User: The target is a DUF4440 domain-containing protein from Enterobacterales.

Target sequence: MLIDTLIDLEQSLHFDKRNNREWLESILHPDFKEIARSGRMVTRAETIESLANEMSPQPLLSFDYRLALVEEKCALLNYQTSQVDGSQAALRASMWVLTDAGHWQLFFHQGTPTAEVD

Starting binder: GESIEEELRRIVEEYEDDPEALEEALLALAASVDSEEMEEAAAEIARKYAKDPKKMRTLLRIFRRVLRKLQ

Structure prediction before any mutation:
Amino acid sequence: MLIDTLIDLEQSLHFDKRNNREWLESILHPDFKEIARSGRMVTRAETIESLANEMSPQPLLSFDYRLALVEEKCALLNYQTSQVDGSQAALRASMWVLTDAGHWQLFFHQGTPTAEVD
Amino acid sequence: GESIEEELRRIVEEYEDDPEALEEALLALAASVDSEEMEEAAAEIARKYAKDPKKMRTLLRIFRRVLRKLQ
């Protein structure tokens, strides 16, 4: 199912593969941008450098995924993240686009801090 | 021997339908391991439930309680 495919891709950014520069360059759309939990706009190059140079990456758990297929080649994925102890909770939105070659790439991401984790 | 992650996975699979037993078994494991190792193993196991929100929420609630007691 498409949602399972996008969850797997999203999780590749939360765990082991997020430090792999080649992977990041393959999965991030050329025009990728994100809004960090701090409220700062972050460019594709900044995201790649930050993740590839992360010294002590902490696992980021993600759950409660919801998929909206905006159109055939454009998907909105909403979900929640936190550390395993519940800290650093955030609500997230990711826009995935399907390339002509048949690969999904992350076009936009935003994380918003939340005070409530159940 | 068996890694902390492997032992944790086995416990979670064995007790996934019994939250009280799961918590007791995890507390016993946590008493014998470093809190950072426990936290890393718990995160690795929990990520496998990203597609099952009910089990994920139950698991995270239990992990939070167990990890909080290690602090």

Advisor: All structures and binding effects here are computed, not measured.

User: Does the binder mutation A43->V improve binding, or is it a liability?

Advisor: It's a large predicted liability. In helix 3, alanine rests against target P59; with valine, no reliable complex emerges. The branched side chain may be too bulky.

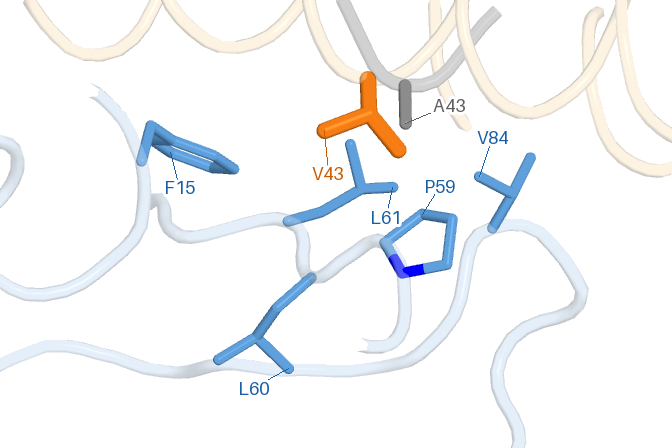
A43->V beside target F15, P59 and L61, with the old side chain gray, the new orange and target residues blue. Dashes in these pictures mark polar contacts in a single prediction; the discussion ignores those that don't recur across predictions.

User: Do R57->V, R64->Y and Q71->M together tighten or loosen the complex?

Advisor: They loosen the modelled complex greatly, leaving its arrangement uncertain. In helix 4, R57 pairs with target D64, and R64 lies against target D85, G86 and V117; terminal Q71 has no lasting contact. Removing two positive charges facing acidic residues probably hurts.

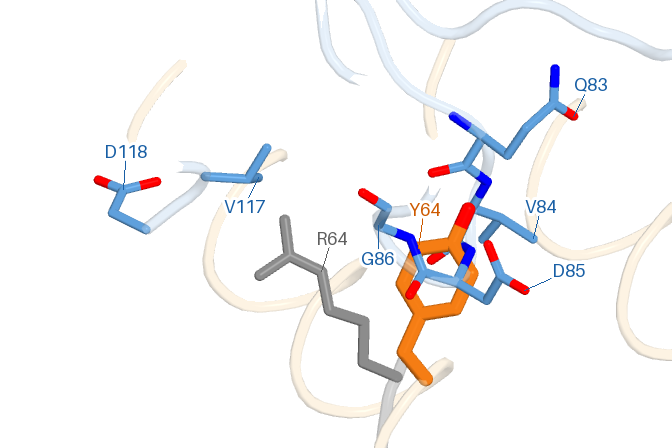
R64->Y overlaid on the earlier complex, near target D85, G86 and V117.

User: Imagine a version with A42->G, A43->R and E44->D. How does its affinity compare?

Advisor: Predicted affinity is much lower, with no dependable placement. Flanking A43 in helix 3, A42 grazes target V84 and E44 grazes target F15. Arginine could crowd the interface, while glycine and aspartate could weaken the helix.

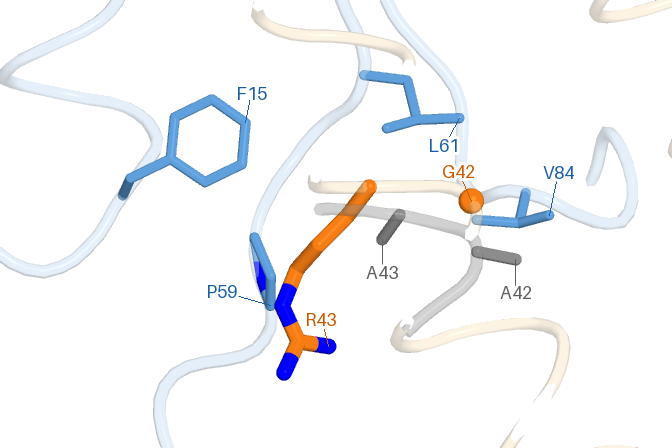
A43->R and A42->G near target F15, P59 and V84.

User: Would R64->Y alone be a gain or a loss?

Advisor: A large predicted loss, enough by itself to leave the docking uncertain. A rigid, neutral ring presumably suits the target's acidic loop at D85 less than a flexible, positive chain.

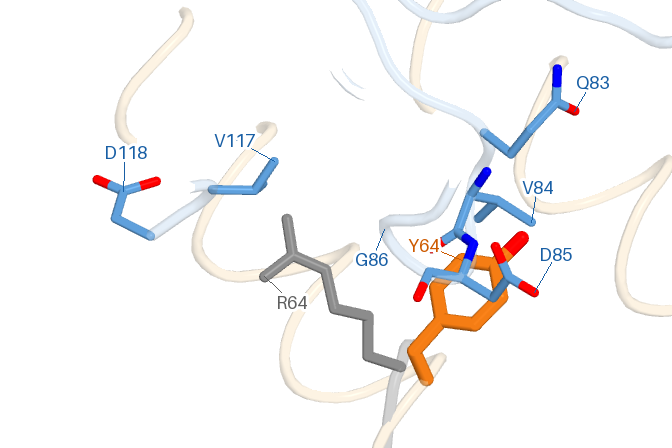
R64->Y superimposed on the earlier complex, beside target D85, G86 and V117.

User: If we swap in R57->E, does the binder hold on any differently?

Advisor: Yes, it's predicted to lose hold badly, with no convincing bound arrangement. Glutamate cannot keep arginine's salt bridge to target D64 and likely repels it.

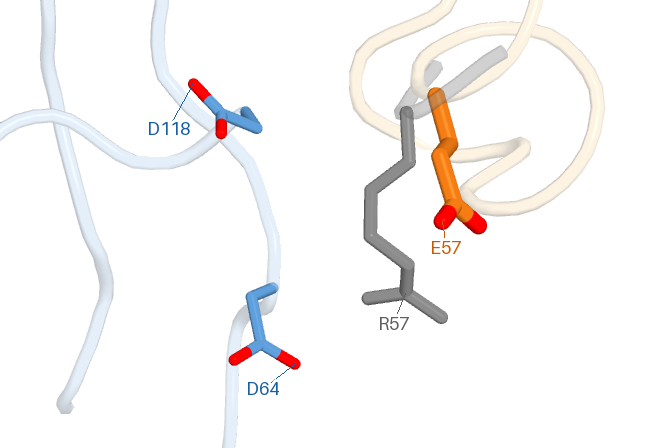
R57->E near target D64 and D118.

User: Does A46->H help binding, or is it a liability?

Advisor: It improves predicted binding and enters the working design. Like alanine, this helix 3 histidine touches L61 on a target strand, perhaps covering it more fully. Binder F63 loses its packing on target V84, but binder E44, R64 and R68 gain, respectively, packing on target F15, a hydrogen bond to S82 and a salt bridge to D118.

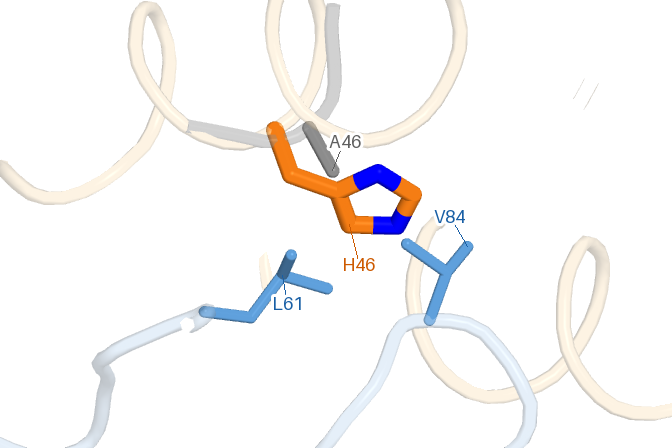
A46->H beside target L61 and V84.

User: Does E39->R tighten or loosen the complex?

Advisor: It tightens the modelled complex and is kept. Glutamate in helix 3 puts a negative charge near target D85. Arginine forms a salt bridge there and rests against V84 and D85, apparently turning repulsion into attraction.

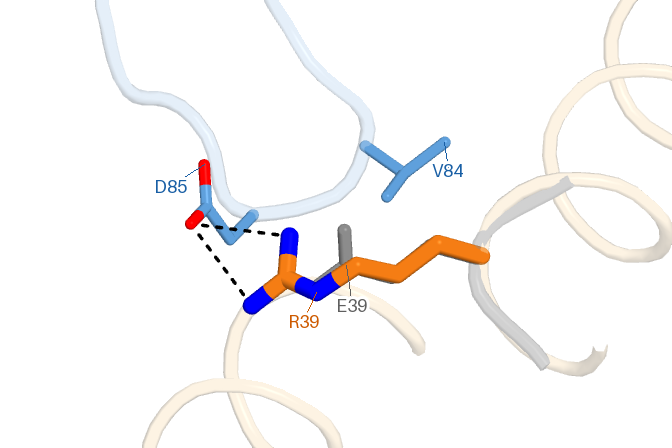
E39->R beside target V84 and D85.

User: Picture the working design with only R64->K changed. How does affinity compare?

Advisor: It's predicted to be lower, so arginine stays. Lysine still lies against target D85 and G86 but trades the S82 hydrogen bond for one to V117's backbone. Binder M56 gains contact with target L61, while binder A43 loses target F15. Charge alone doesn't seem sufficient.

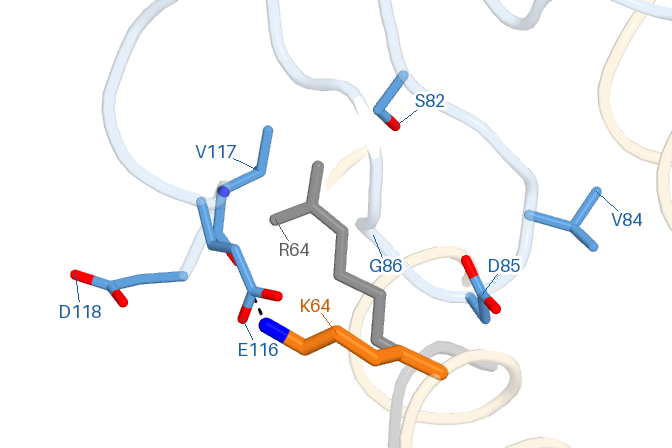
R64->K among target S82, D85, G86 and V117.

User: With H46 and R39 in place, is A43->V a gain or a loss?

Advisor: A large predicted loss. Valine adds target L61 and V84 to alanine's F15 and P59, and binder R64 bonds to target V117's backbone. But binder A42 and E44 lose their packing on target V84 and F15, suggesting that valine wedges the helix away.

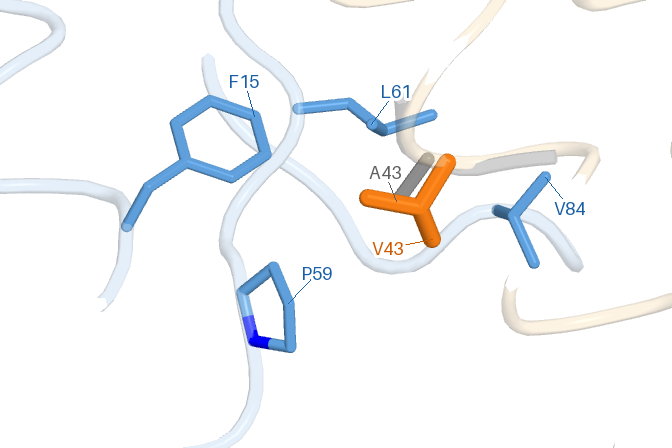
A43->V among target F15, P59, L61 and V84.

User: With E44->K, M56->I and F63->D swapped in, does the binder hold differently?

Advisor: Yes, its predicted hold is far weaker, and its placement unclear. Binder E44 touches target F15; in helix 4, M56 leans on target F63, and binder F63 brushes target V84. Branching at 56 or a charge replacing the aromatic ring could disrupt packing, but no mutation is isolated.

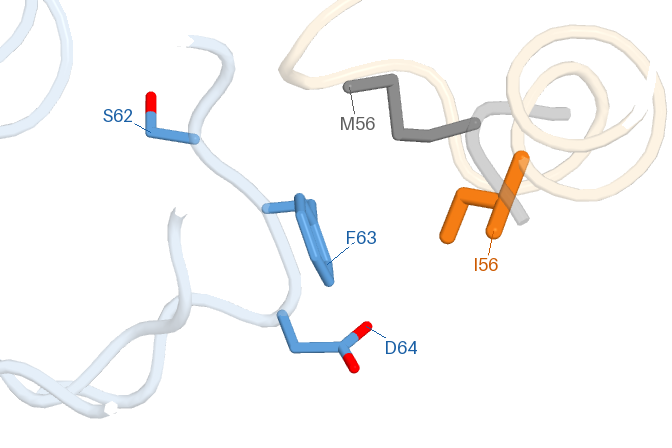
M56->I overlaid on the earlier complex, near target S62, F63 and D64.

User: Do E14->R, R64->K and L67->F improve binding, or are they a liability?

Advisor: They improve predicted binding, and all three join the working design. Position 14, in helix 1, has no persistent target contact either way. K64 again exchanges target S82 for V117's backbone. F67 in helix 4 covers target V84 and D85, as leucine does, while binder A42 and R39 lose packing on them, respectively. Since R64->K alone is unfavorable, the larger ring or added positive charge may compensate, but neither is tested separately.

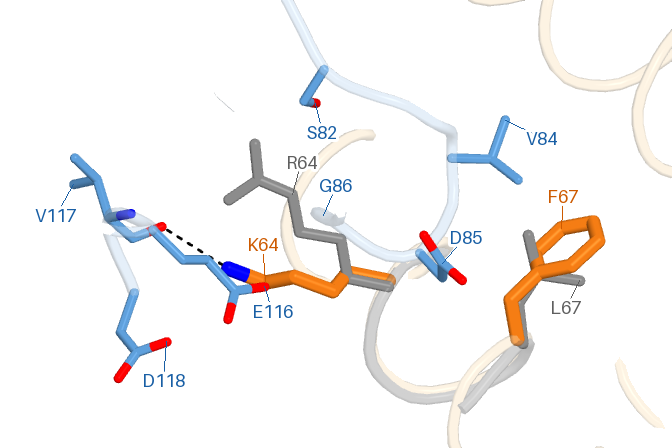
R64->K and L67->F near target V84, D85, G86 and V117.

User: In this background, does A43->V tighten or loosen the complex?

Advisor: It loosens the modelled complex. Valine adds target L61 to F15 and P59, but binder E44 again loses target F15, consistent with crowding.

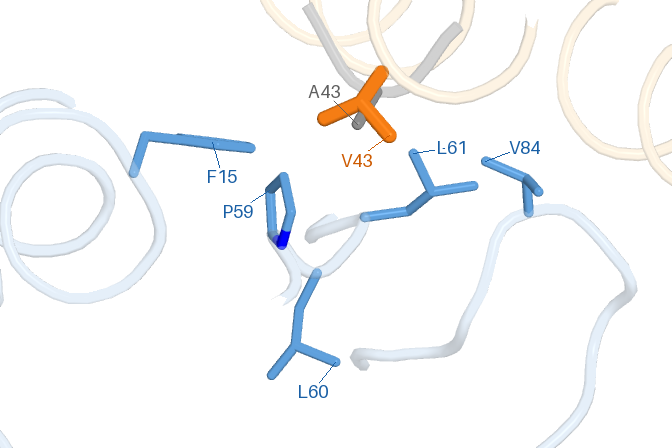
A43->V against target F15, P59 and L61.

User: Imagine changing only R47->Q. How does affinity compare?

Advisor: Predicted affinity is lower. This helix 3 glutamine keeps arginine's contact with target F15 and adds Q11, so contacts don't explain the drop. Losing positive charge against an acidic target might.

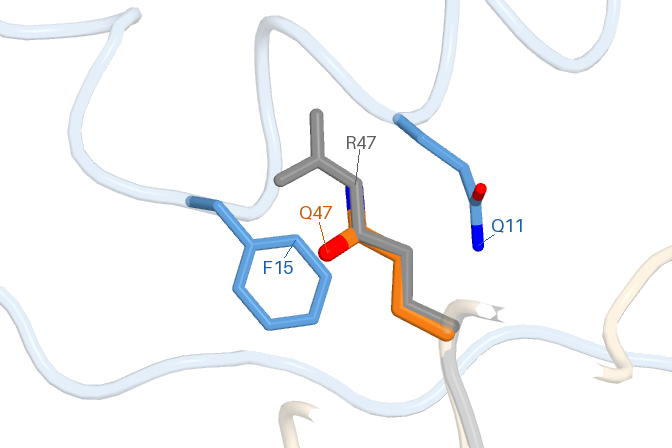
R47->Q beside target Q11 and F15.

User: Would A42->L, A50->G and L60->M be a gain or a loss?

Advisor: A large predicted loss, with no trustworthy complex. Binder A42 skims target V84; A50, in the loop after helix 3, skims target I7, Q11, S62 and Y65; and binder L60 in helix 4 sits against target F63. Crowding, a floppier loop or altered packing could each contribute.

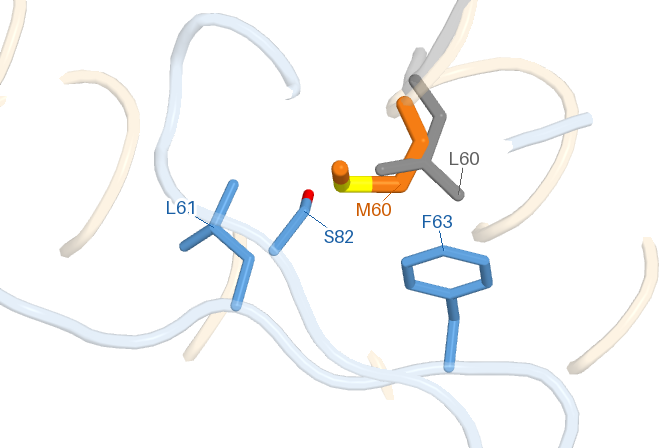
L60->M near target L61, F63 and S82.

User: If we swap in E16->I, A50->S and K51->H, does the hold change?

Advisor: Not really; predicted binding is about the same, and the working design stands. Of these loop positions, 16 has no regular target contact either way. S50 gains a hydrogen bond to target Q11. H51 keeps lysine's packing on target D4 and I7, replacing the D8 salt bridge with hydrogen bonds to D4 and D8. Binder K64 also reaches target D118. Gains and losses may cancel.

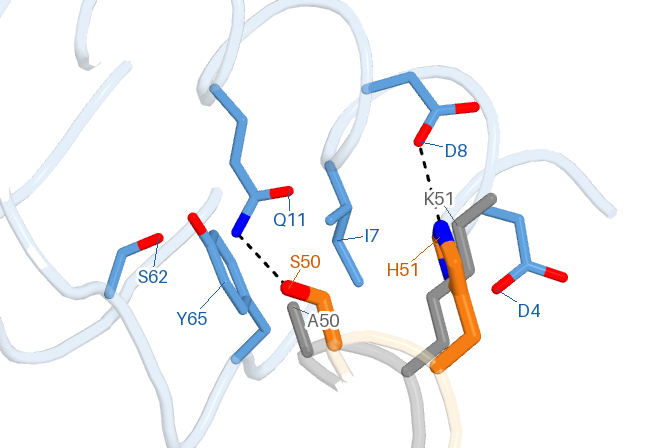
K51->H and A50->S beside target D4, I7, D8 and Q11.

User: Do E44->D, H46->I and R68->S improve binding, or are they a liability?

Advisor: They're a large predicted liability, leaving no reliable docking. They alter the side chains touching target F15 and L61, and remove the helix 4 arginine that bonds to target D85's backbone and pairs with E116. Any of these could matter.

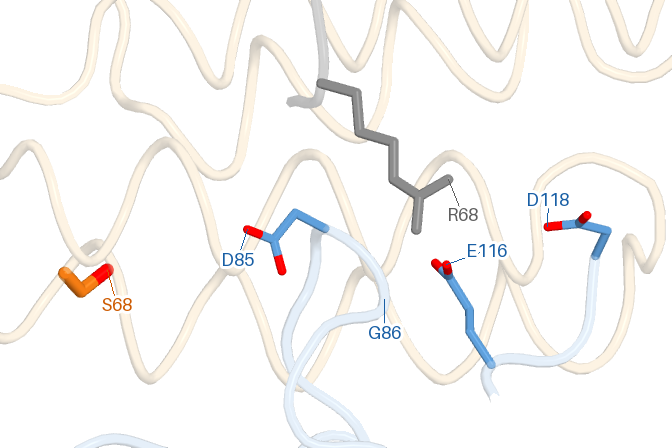
R68->S superimposed on the earlier complex, near target D85, E116 and D118.

User: Which design is best overall?

Advisor: The one carrying E14->R, E39->R, A46->H, R64->K and L67->F, predicted to bind far better than the start: GESIEEELRRIVERYEDDPEALEEALLALAASVDSEEMREAAAEIHRKYAKDPKKMRTLLRIFKRVFRKLQ

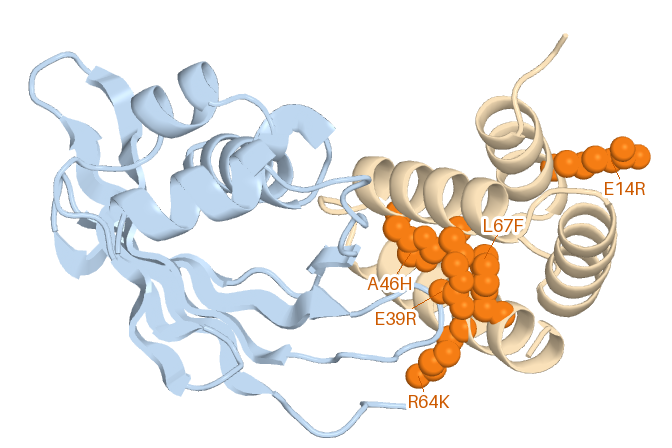
The final complex, with the target pale blue, the binder pale orange and side chains differing from the start as orange spheres.

User: What does this target want from a binder?

Advisor: The predictions favor positive side chains facing its acidic residues: binder R39 at target D85, R68 at E116, and K51 at D8, though histidine at 51 is tolerated alongside S50. Binder position 64 favors arginine over lysine or tyrosine as single changes; lysine comes out ahead only together with R14 and F67.

They also favor close packing on the target's hydrophobic patch: small A43 against F15 and P59, E44 and R47 against F15, H46 against L61, M56 and L60 against target F63, and F67 over V84. The evidence for E44, M56, L60, F67 and R68 comes only from contacts and combined mutations.

The predictions argue against valine at binder position 43, tyrosine at 64, glutamine at 47, and glutamate at 39 or 57, even though R57 has no steady contact in the final complex.